# Minibinder interface with a Hyphomicrobiales CBS domain-containing protein

The target was a CBS domain-containing protein from Hyphomicrobiales.

Target sequence: MIRFLTVEKFMVSDIATLTPETEIGQAARFLADRGIAGAPVVDAGDELVGILTKKDCFKAALNAAYYGQWGGAVERYMTKDPETLDIALDIVSAAERFIARPYRLFPVTREGQMVGVLSRSDLLKAFLDVPSIPGS

Starting binder: PSLRERIKKVFAEEIEQLSDDEDDELFKIMIKALREGGARILIKEMKANPMFRRKMGGFIRLLEEAVAESQ

A model of the two together, with the target as the first chain:
């Protein structure tokens, strides 16, 4: 039962993405305006090259304040070569990935192609749809 | 709205206040509840943590109501 509930059912497929060249302040506003913890970074060929989070943007702000290094591009602050989840992964295994990793979201792939993203909040909400929890 | 709808709405609102570490703790509790005892375990484990009582009291209260109605 629970093993048949997969990332595919609960992922966000309308993917908001950034580019490596996006200015970091613009990226921070992009995330804030959408109310999302982070976004995948795709290059001009639509290849997944990274993930940028609000936490990464905070690190960029500290660099500006402490080292006098203004701004920069998303590429400078993003997590490169991000870990991904397969579209068929079950939601318990996905939760264990979040527990094991300091990540706020994972890109979701089908046959190596990014098809969505899964955030911590998306997955927590998915657990309420499991029939074995009352109120589901 | 139904109790189920109220539970989902309150849960969605209250989890927005959690830090990453608090999200991790909630994941652990939810996995345990799915494997061992459902809502009874979920309620017990969340109530044992003052942070969840403070930040997620609405969800806990509604879940208790749902368990009581199912009896």
């Amino acid at each position: 039962m629970i093993r048949f509930l997969t990332v595919e059912k609960f992922m966000v497929s309308d993917i908001a993405t950034l580019t490596p060249e996006t200015e970091i302040g613009q990226a921070a506003r992009f995330l804030a305006d959408r109310g999302i913890a982070g976004a995948p970074v795709v290059d001009a060929g639509d290849e997944l090259v990274g993930i940028l989070t609000k936490k990464d943007c905070f690190k960029a702000a500290l660099n500006a304040a402490y080292y006098g290094q203004w701004g920069g591009a998303v590429e400078r602050y993003m997590t490169k070569d991000p870990e991904t989840l397969d579209i068929a992964l079950d939601i318990v295994s996905a939760a264990e990935r979040f527990i094991a990793r300091p990540y706020r979201l994972f890109p979701v792939t089908r046959e190596g192609q990014m098809v969505g993203v899964l955030s911590r909040s998306d997955l927590l909400k998915a657990f309420l749809d499991v029939p074995s929890i009352p109120g589901s | 709205p139904s109790l189920r709808e109220r539970i989902k709405k309150v849960f969605a609102e209250e989890i927005e206040q959690l830090s990453d570490d608090e999200d991790d703790e909630l994941f652990k509790i939810m996995i345990k509840a799915l494997r061992e005892g459902g809502a009874r375990i979920l309620i017990k484990e969340m109530k044992a943590n003052p942070m969840f009582r403070r930040k997620m009291g609405g969800f806990i209260r509604l879940l208790e109501e749902a368990v009581a109605e199912s009896q």

All structures and effects described here were computed, not measured, and may not reflect real binding.

## Helix 2 and the surrounding helices

The first mutant carried K28R in binder helix 2, where the lysine lay against target I99. The model suggested that affinity stayed about where it was. Arginine, also long and positive, kept the same contact, and the starting design remained the parent.

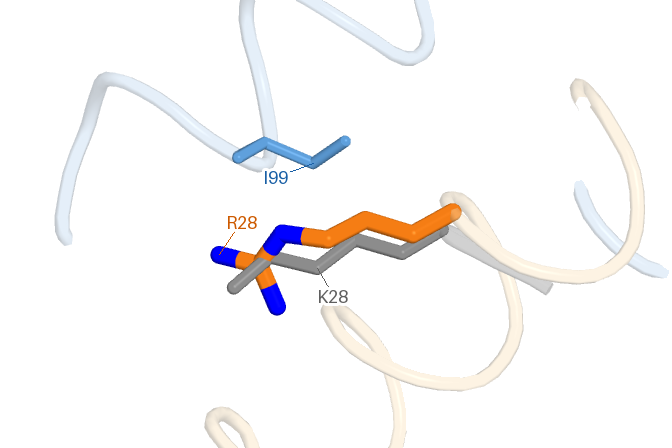
K28R beside target I99, with the old side chain gray, the new one orange and target residues blue. In every panel, a dashed line is a polar contact in that particular model; the discussion ignores those that don't recur across predictions.

D20W, L26Y and V67I were tried together. In helix 2, D20 had formed a salt bridge with target R104 and L26 had touched target L124, while V67 in helix 4 had no steady target contact. As a set, they appeared to disfavor predicted binding. The mutant could not be placed reliably, so the contacts offered no explanation.

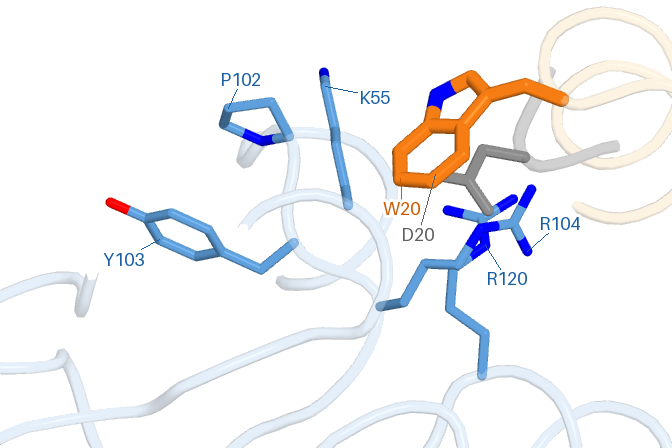
D20W with target K55, P102, Y103, R104 and R120.

The next mutant combined F11W, F27L and A39L. F11 in helix 1 had touched target L124 and L128, F27 in helix 2 a largely hydrophobic target patch including F98, I99, L123 and F127, and A39 in helix 3 target P134. With these installed, the design was predicted to be an inferior binder. Its pose was uncertain, and no single mutation could be blamed.

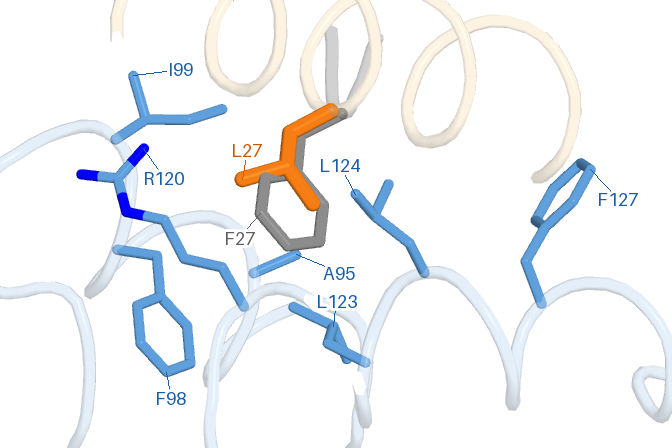
F27L among target A95, F98, I99, R120, L123, L124 and F127.

F27L and K28R were then combined with D23M, also in helix 2, where the aspartate had rested against target R120 and L124. The model suggested far higher affinity, and this mutant became the parent. M23 and R28 kept their predecessors' partners, while L27 touched target I99, L123, L124 and F127. Methionine plausibly suited target L124 better than a charged group did, but its effect was not separated from the others.

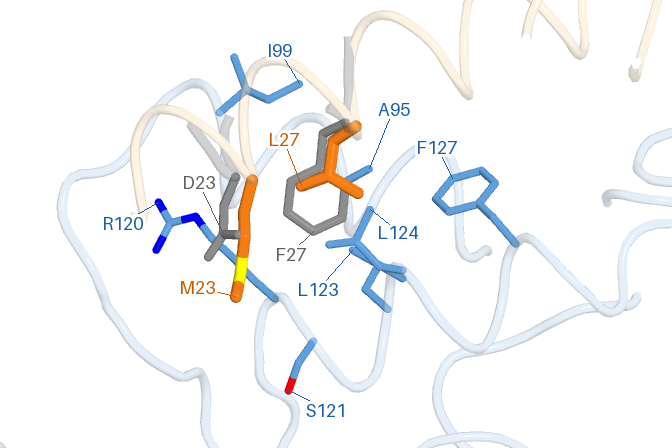
F27L and D23M with target residues including I99, R120, L123, L124 and F127.

## A loop and the central hydrophobic face

N49L changed a binder loop residue with no lasting target contact. On its own, it appeared to disfavor binding in the model. Leucine found no steady partner either and may have disturbed the loop. Binder L27 gained target R120, but binder D24 and I31 lost target I99 and V92, respectively.

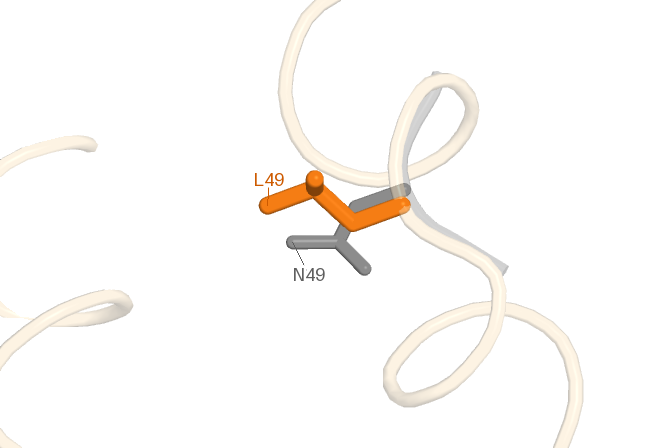
N49L, with no target residue near enough to be drawn.

F11M, L26R and M30Y altered three hydrophobic residues that together covered target L124, F127 and L128. With them in place, the design was expected to be a far poorer binder. No dependable pose emerged. A charge beside target L124 may have been costly, though the mutations were not tested separately.

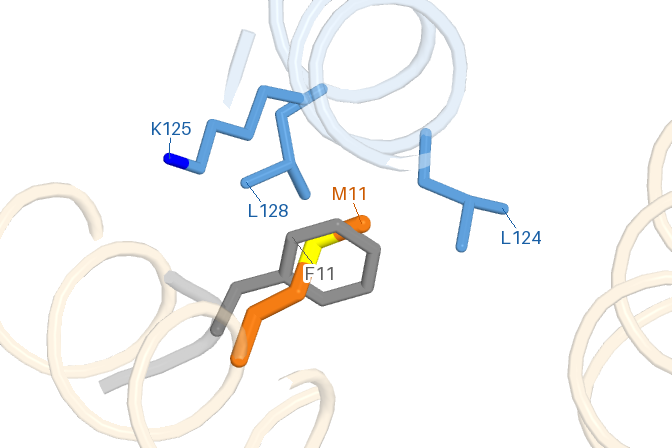
F11M with target L124, K125 and L128.

L34G removed a helix 2 side chain that touched target I2, F127, V130 and I133. The model put affinity far below the parent's and did not settle on a binding mode. Glycine probably both gave up hydrophobic contact and loosened the helix.

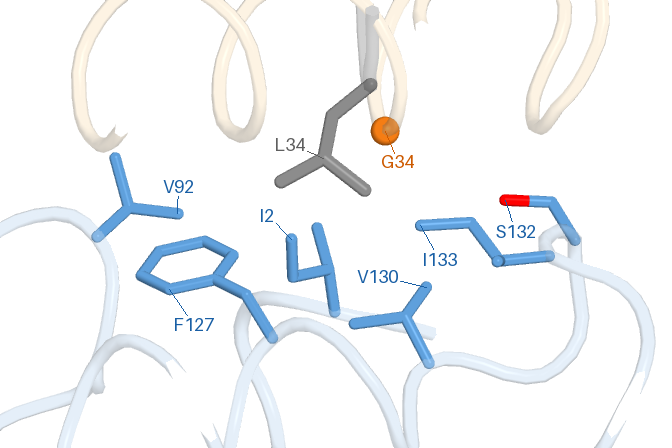
L34G with target I2, V92, F127, V130, S132 and I133.

D24Y replaced a helix 2 aspartate that touched target I99 and formed a salt bridge with target R120. By itself, it appeared to weaken predicted binding. Tyrosine contacted target F98, I99, P102 and R120, hydrogen bonding to R120 and the backbone of P102 and Y103. These gains apparently did not repay the loss of the salt bridge and of the contacts from binder D20 to target R104 and binder I31 to target V92.

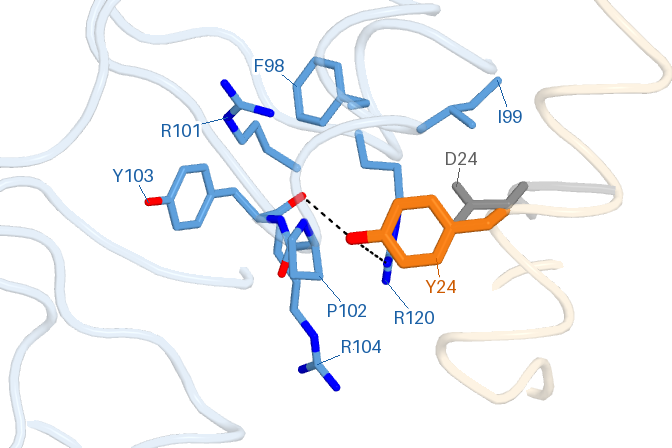
D24Y with target residues including F98, I99, P102, Y103 and R120.

F11H changed the helix 1 ring lying on target L124 and L128. With histidine there, the design was predicted to be a much weaker binder. Its placement was unreliable, and the smaller, more polar ring likely matched the two leucines poorly.

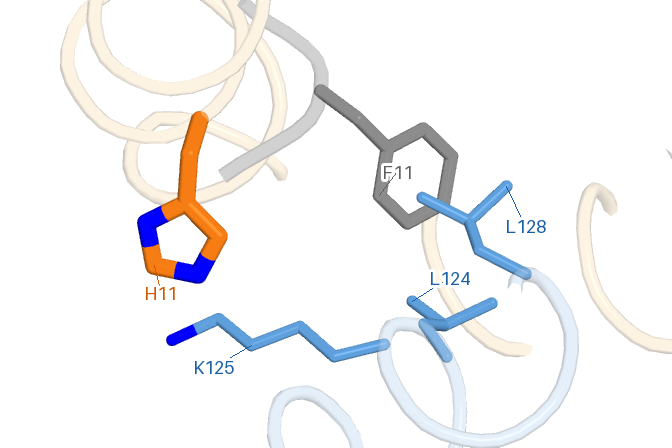
F11H laid onto the parent's pose, with target L124, K125 and L128.

M23E replaced the methionine that lay against target R120 and L124. The model suggested much lower affinity and gave no trustworthy pose. Despite the nearby arginine, both acids tried here belonged to weaker designs, implying that covering target L124 mattered more than complementary charge.

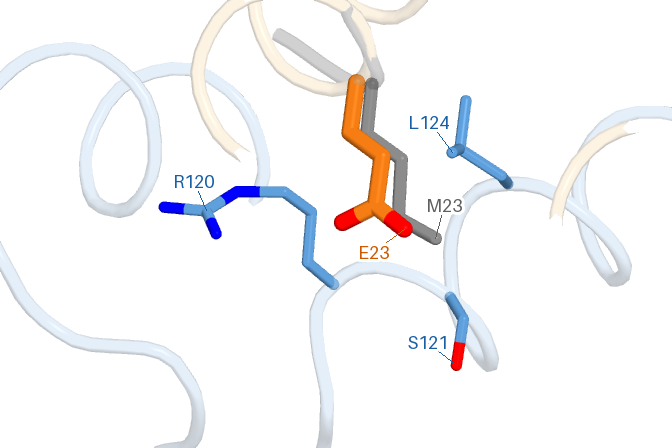
M23E with target R120, S121 and L124.

L26I exchanged the helix 2 leucine on target L124 for its isomer. Taken alone, it appeared to disfavor modelled binding strongly. Isoleucine still touched L124, but binder D24 lost packing against target I99 and R120, while binder M23 and L27 gained target S121 and R120, respectively. Branching next to the backbone may have shifted how the helix sat.

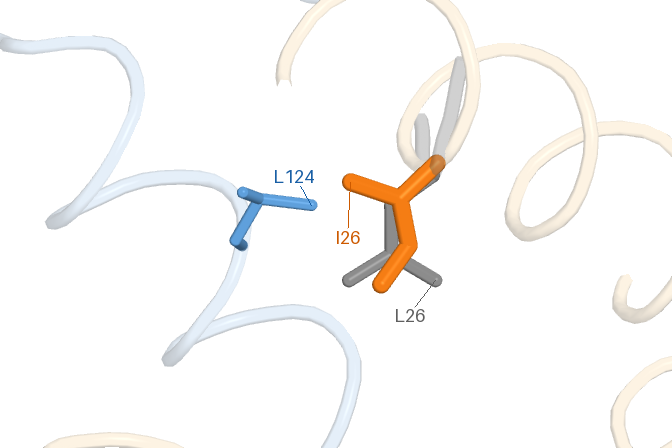
L26I beside target L124.

## Around the target's C-terminal loop

L63A shortened a helix 4 residue that touched target P134. With alanine installed, the design was predicted to be a superior binder, and it became the parent. A63 still reached P134, and no contact change explained the gain. A smaller side chain may simply have accommodated the target loop more easily.

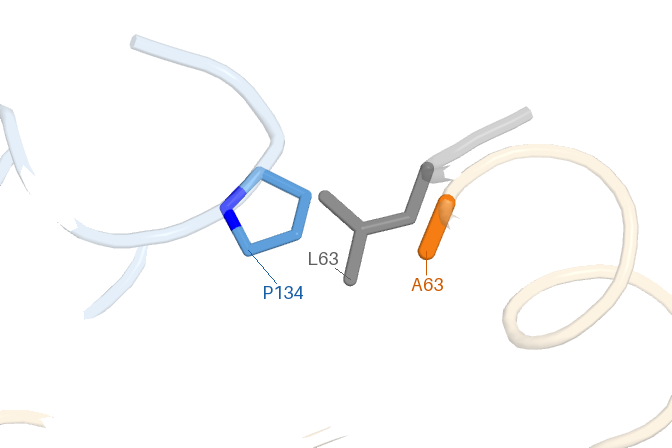
L63A beside target P134.

I7N changed a helix 1 residue resting against target P134 and G135. The model suggested that affinity fell far below the parent's. Asparagine only grazed those residues, probably because a polar amide could not replace isoleucine's nonpolar surface against the proline.

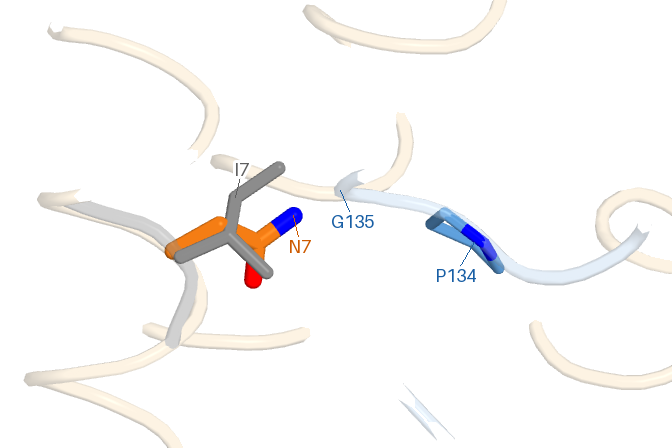
I7N with target P134 and G135.

K8L, R35E and A39F came together. Binder K8 and R35 had formed salt bridges with target D129 and E96, respectively, while A39 had touched target P134 and shared a backbone hydrogen bond with target S132. Jointly, the mutations appeared to disfavor predicted binding heavily. The pose was unresolved; lost charge pairs, repulsion from E96 and crowding of the loop were all possible causes.

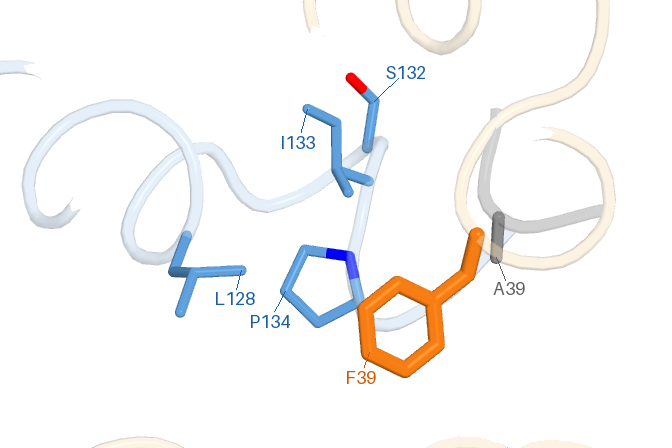
A39F with target L128, S132, I133 and P134.

L34V trimmed the helix 2 leucine that touched target I2, F127, V130 and I133. With valine in place, the design was expected to be a far better binder, and it became the parent. V34 kept only F127 and V130, but in helix 1, binder K8 gained target L128, and binder F11 and A12 gained target K125. Given the glycine result, the site seemed to need a hydrophobic side chain, with a compact one letting helix 1 settle closer.

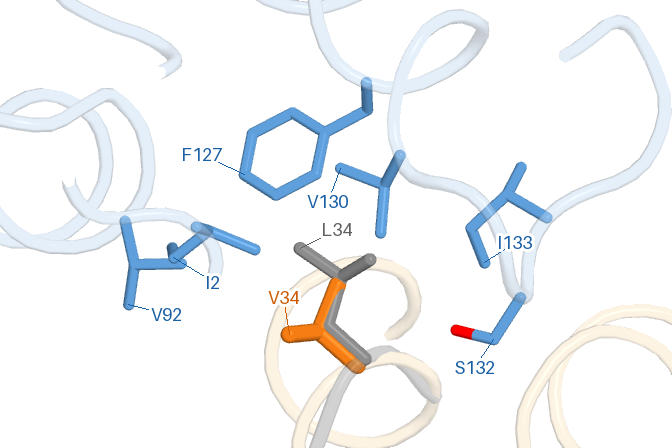
L34V with target I2, V92, F127, V130, S132 and I133.

Another mutant carried R4M, G38A and L42Y. R4 in helix 1 had touched target G135 and S136 and hydrogen bonded to the G135 backbone. Binder loop residue G38 had grazed target S132 and I133, and L42 in helix 3 had lain against I133. The model suggested lower affinity. M4 and Y42 held no steady target contact, A38 only brushed target I133, and binder I7 lost target P134 and G135. The combination probably loosened the hold on the target loop.

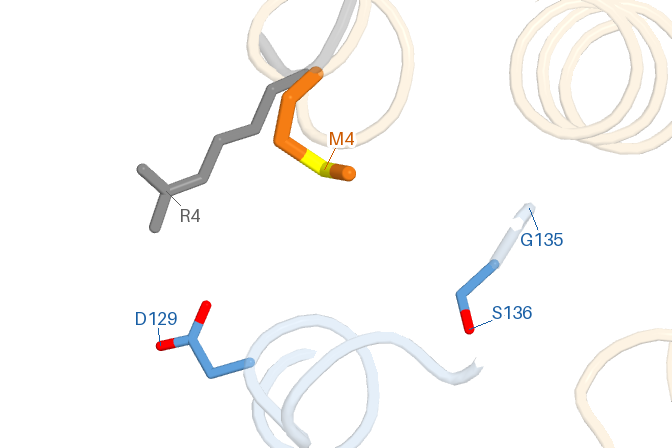
R4M with target D129, G135 and S136.

## Helix 2 against target V92 to I99

R28K restored the original lysine where arginine touched target I99. On its own, it appeared to be about neutral for predicted binding, and the parent kept arginine. Lysine made the same contact, suggesting again that either long side chain served.

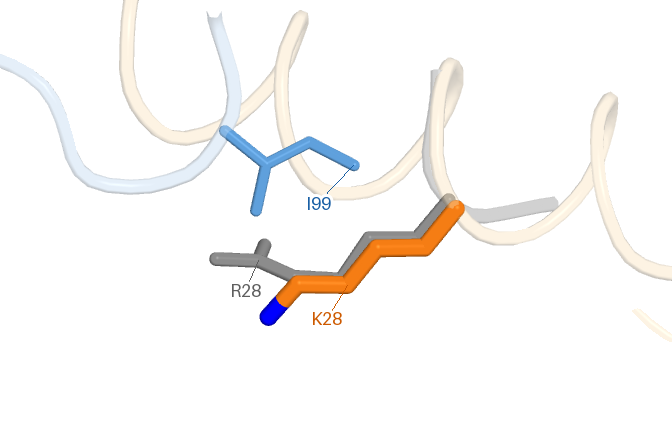
R28K beside target I99.

I31E replaced a helix 2 isoleucine that sat against target V92 and A95. With glutamate installed, the design was predicted to be a far inferior binder. No reliable pose was found, probably because burying a charge against these nonpolar residues was costly.

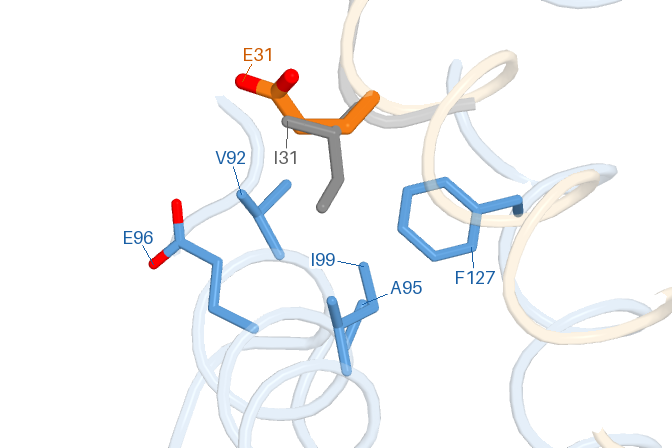
I31E laid onto the parent's pose, with target V92, A95, E96, I99 and F127.

## The whole interface

The best design carried D23M, F27L, K28R, L34V and L63A. It was predicted to bind far better than the starting design, with a confidently modelled interface.

Final binder: PSLRERIKKVFAEEIEQLSDDEMDELLRIMIKAVREGGARILIKEMKANPMFRRKMGGFIRLAEEAVAESQ

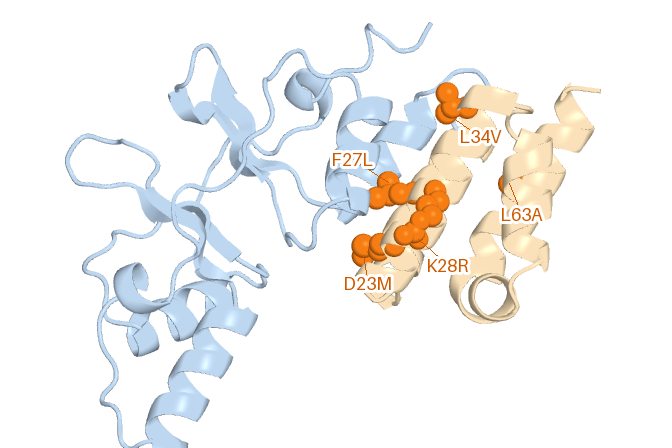
The final complex, with the target pale blue, the binder pale orange and side chains that differ from the start as orange spheres.

The predictions favored a hydrophobic binder face over target V92, A95, I99, L123, L124, F127 and L128. Single mutants supported phenylalanine at binder position 11, methionine at 23, leucine at 26, isoleucine at 31 and a compact valine at 34. Binder I15, L27 and M30 completed the face but were never tested alone, and position 28 accepted lysine or arginine. Against target P134, the model preferred nonpolar I7 and small A63 on the binder.

Around this face, the favored design paired binder D20 and D24 with target R104 and R120, binder K8 with target D129, and binder R35 with target E96, although only D24 was probed alone. The predictions argued against acids at binder positions 23 and 31, more polar residues at 7 and 11, glycine at 34, isoleucine at 26, leucine at loop position 49, and trading the salt bridge at 24 for a bulky ring.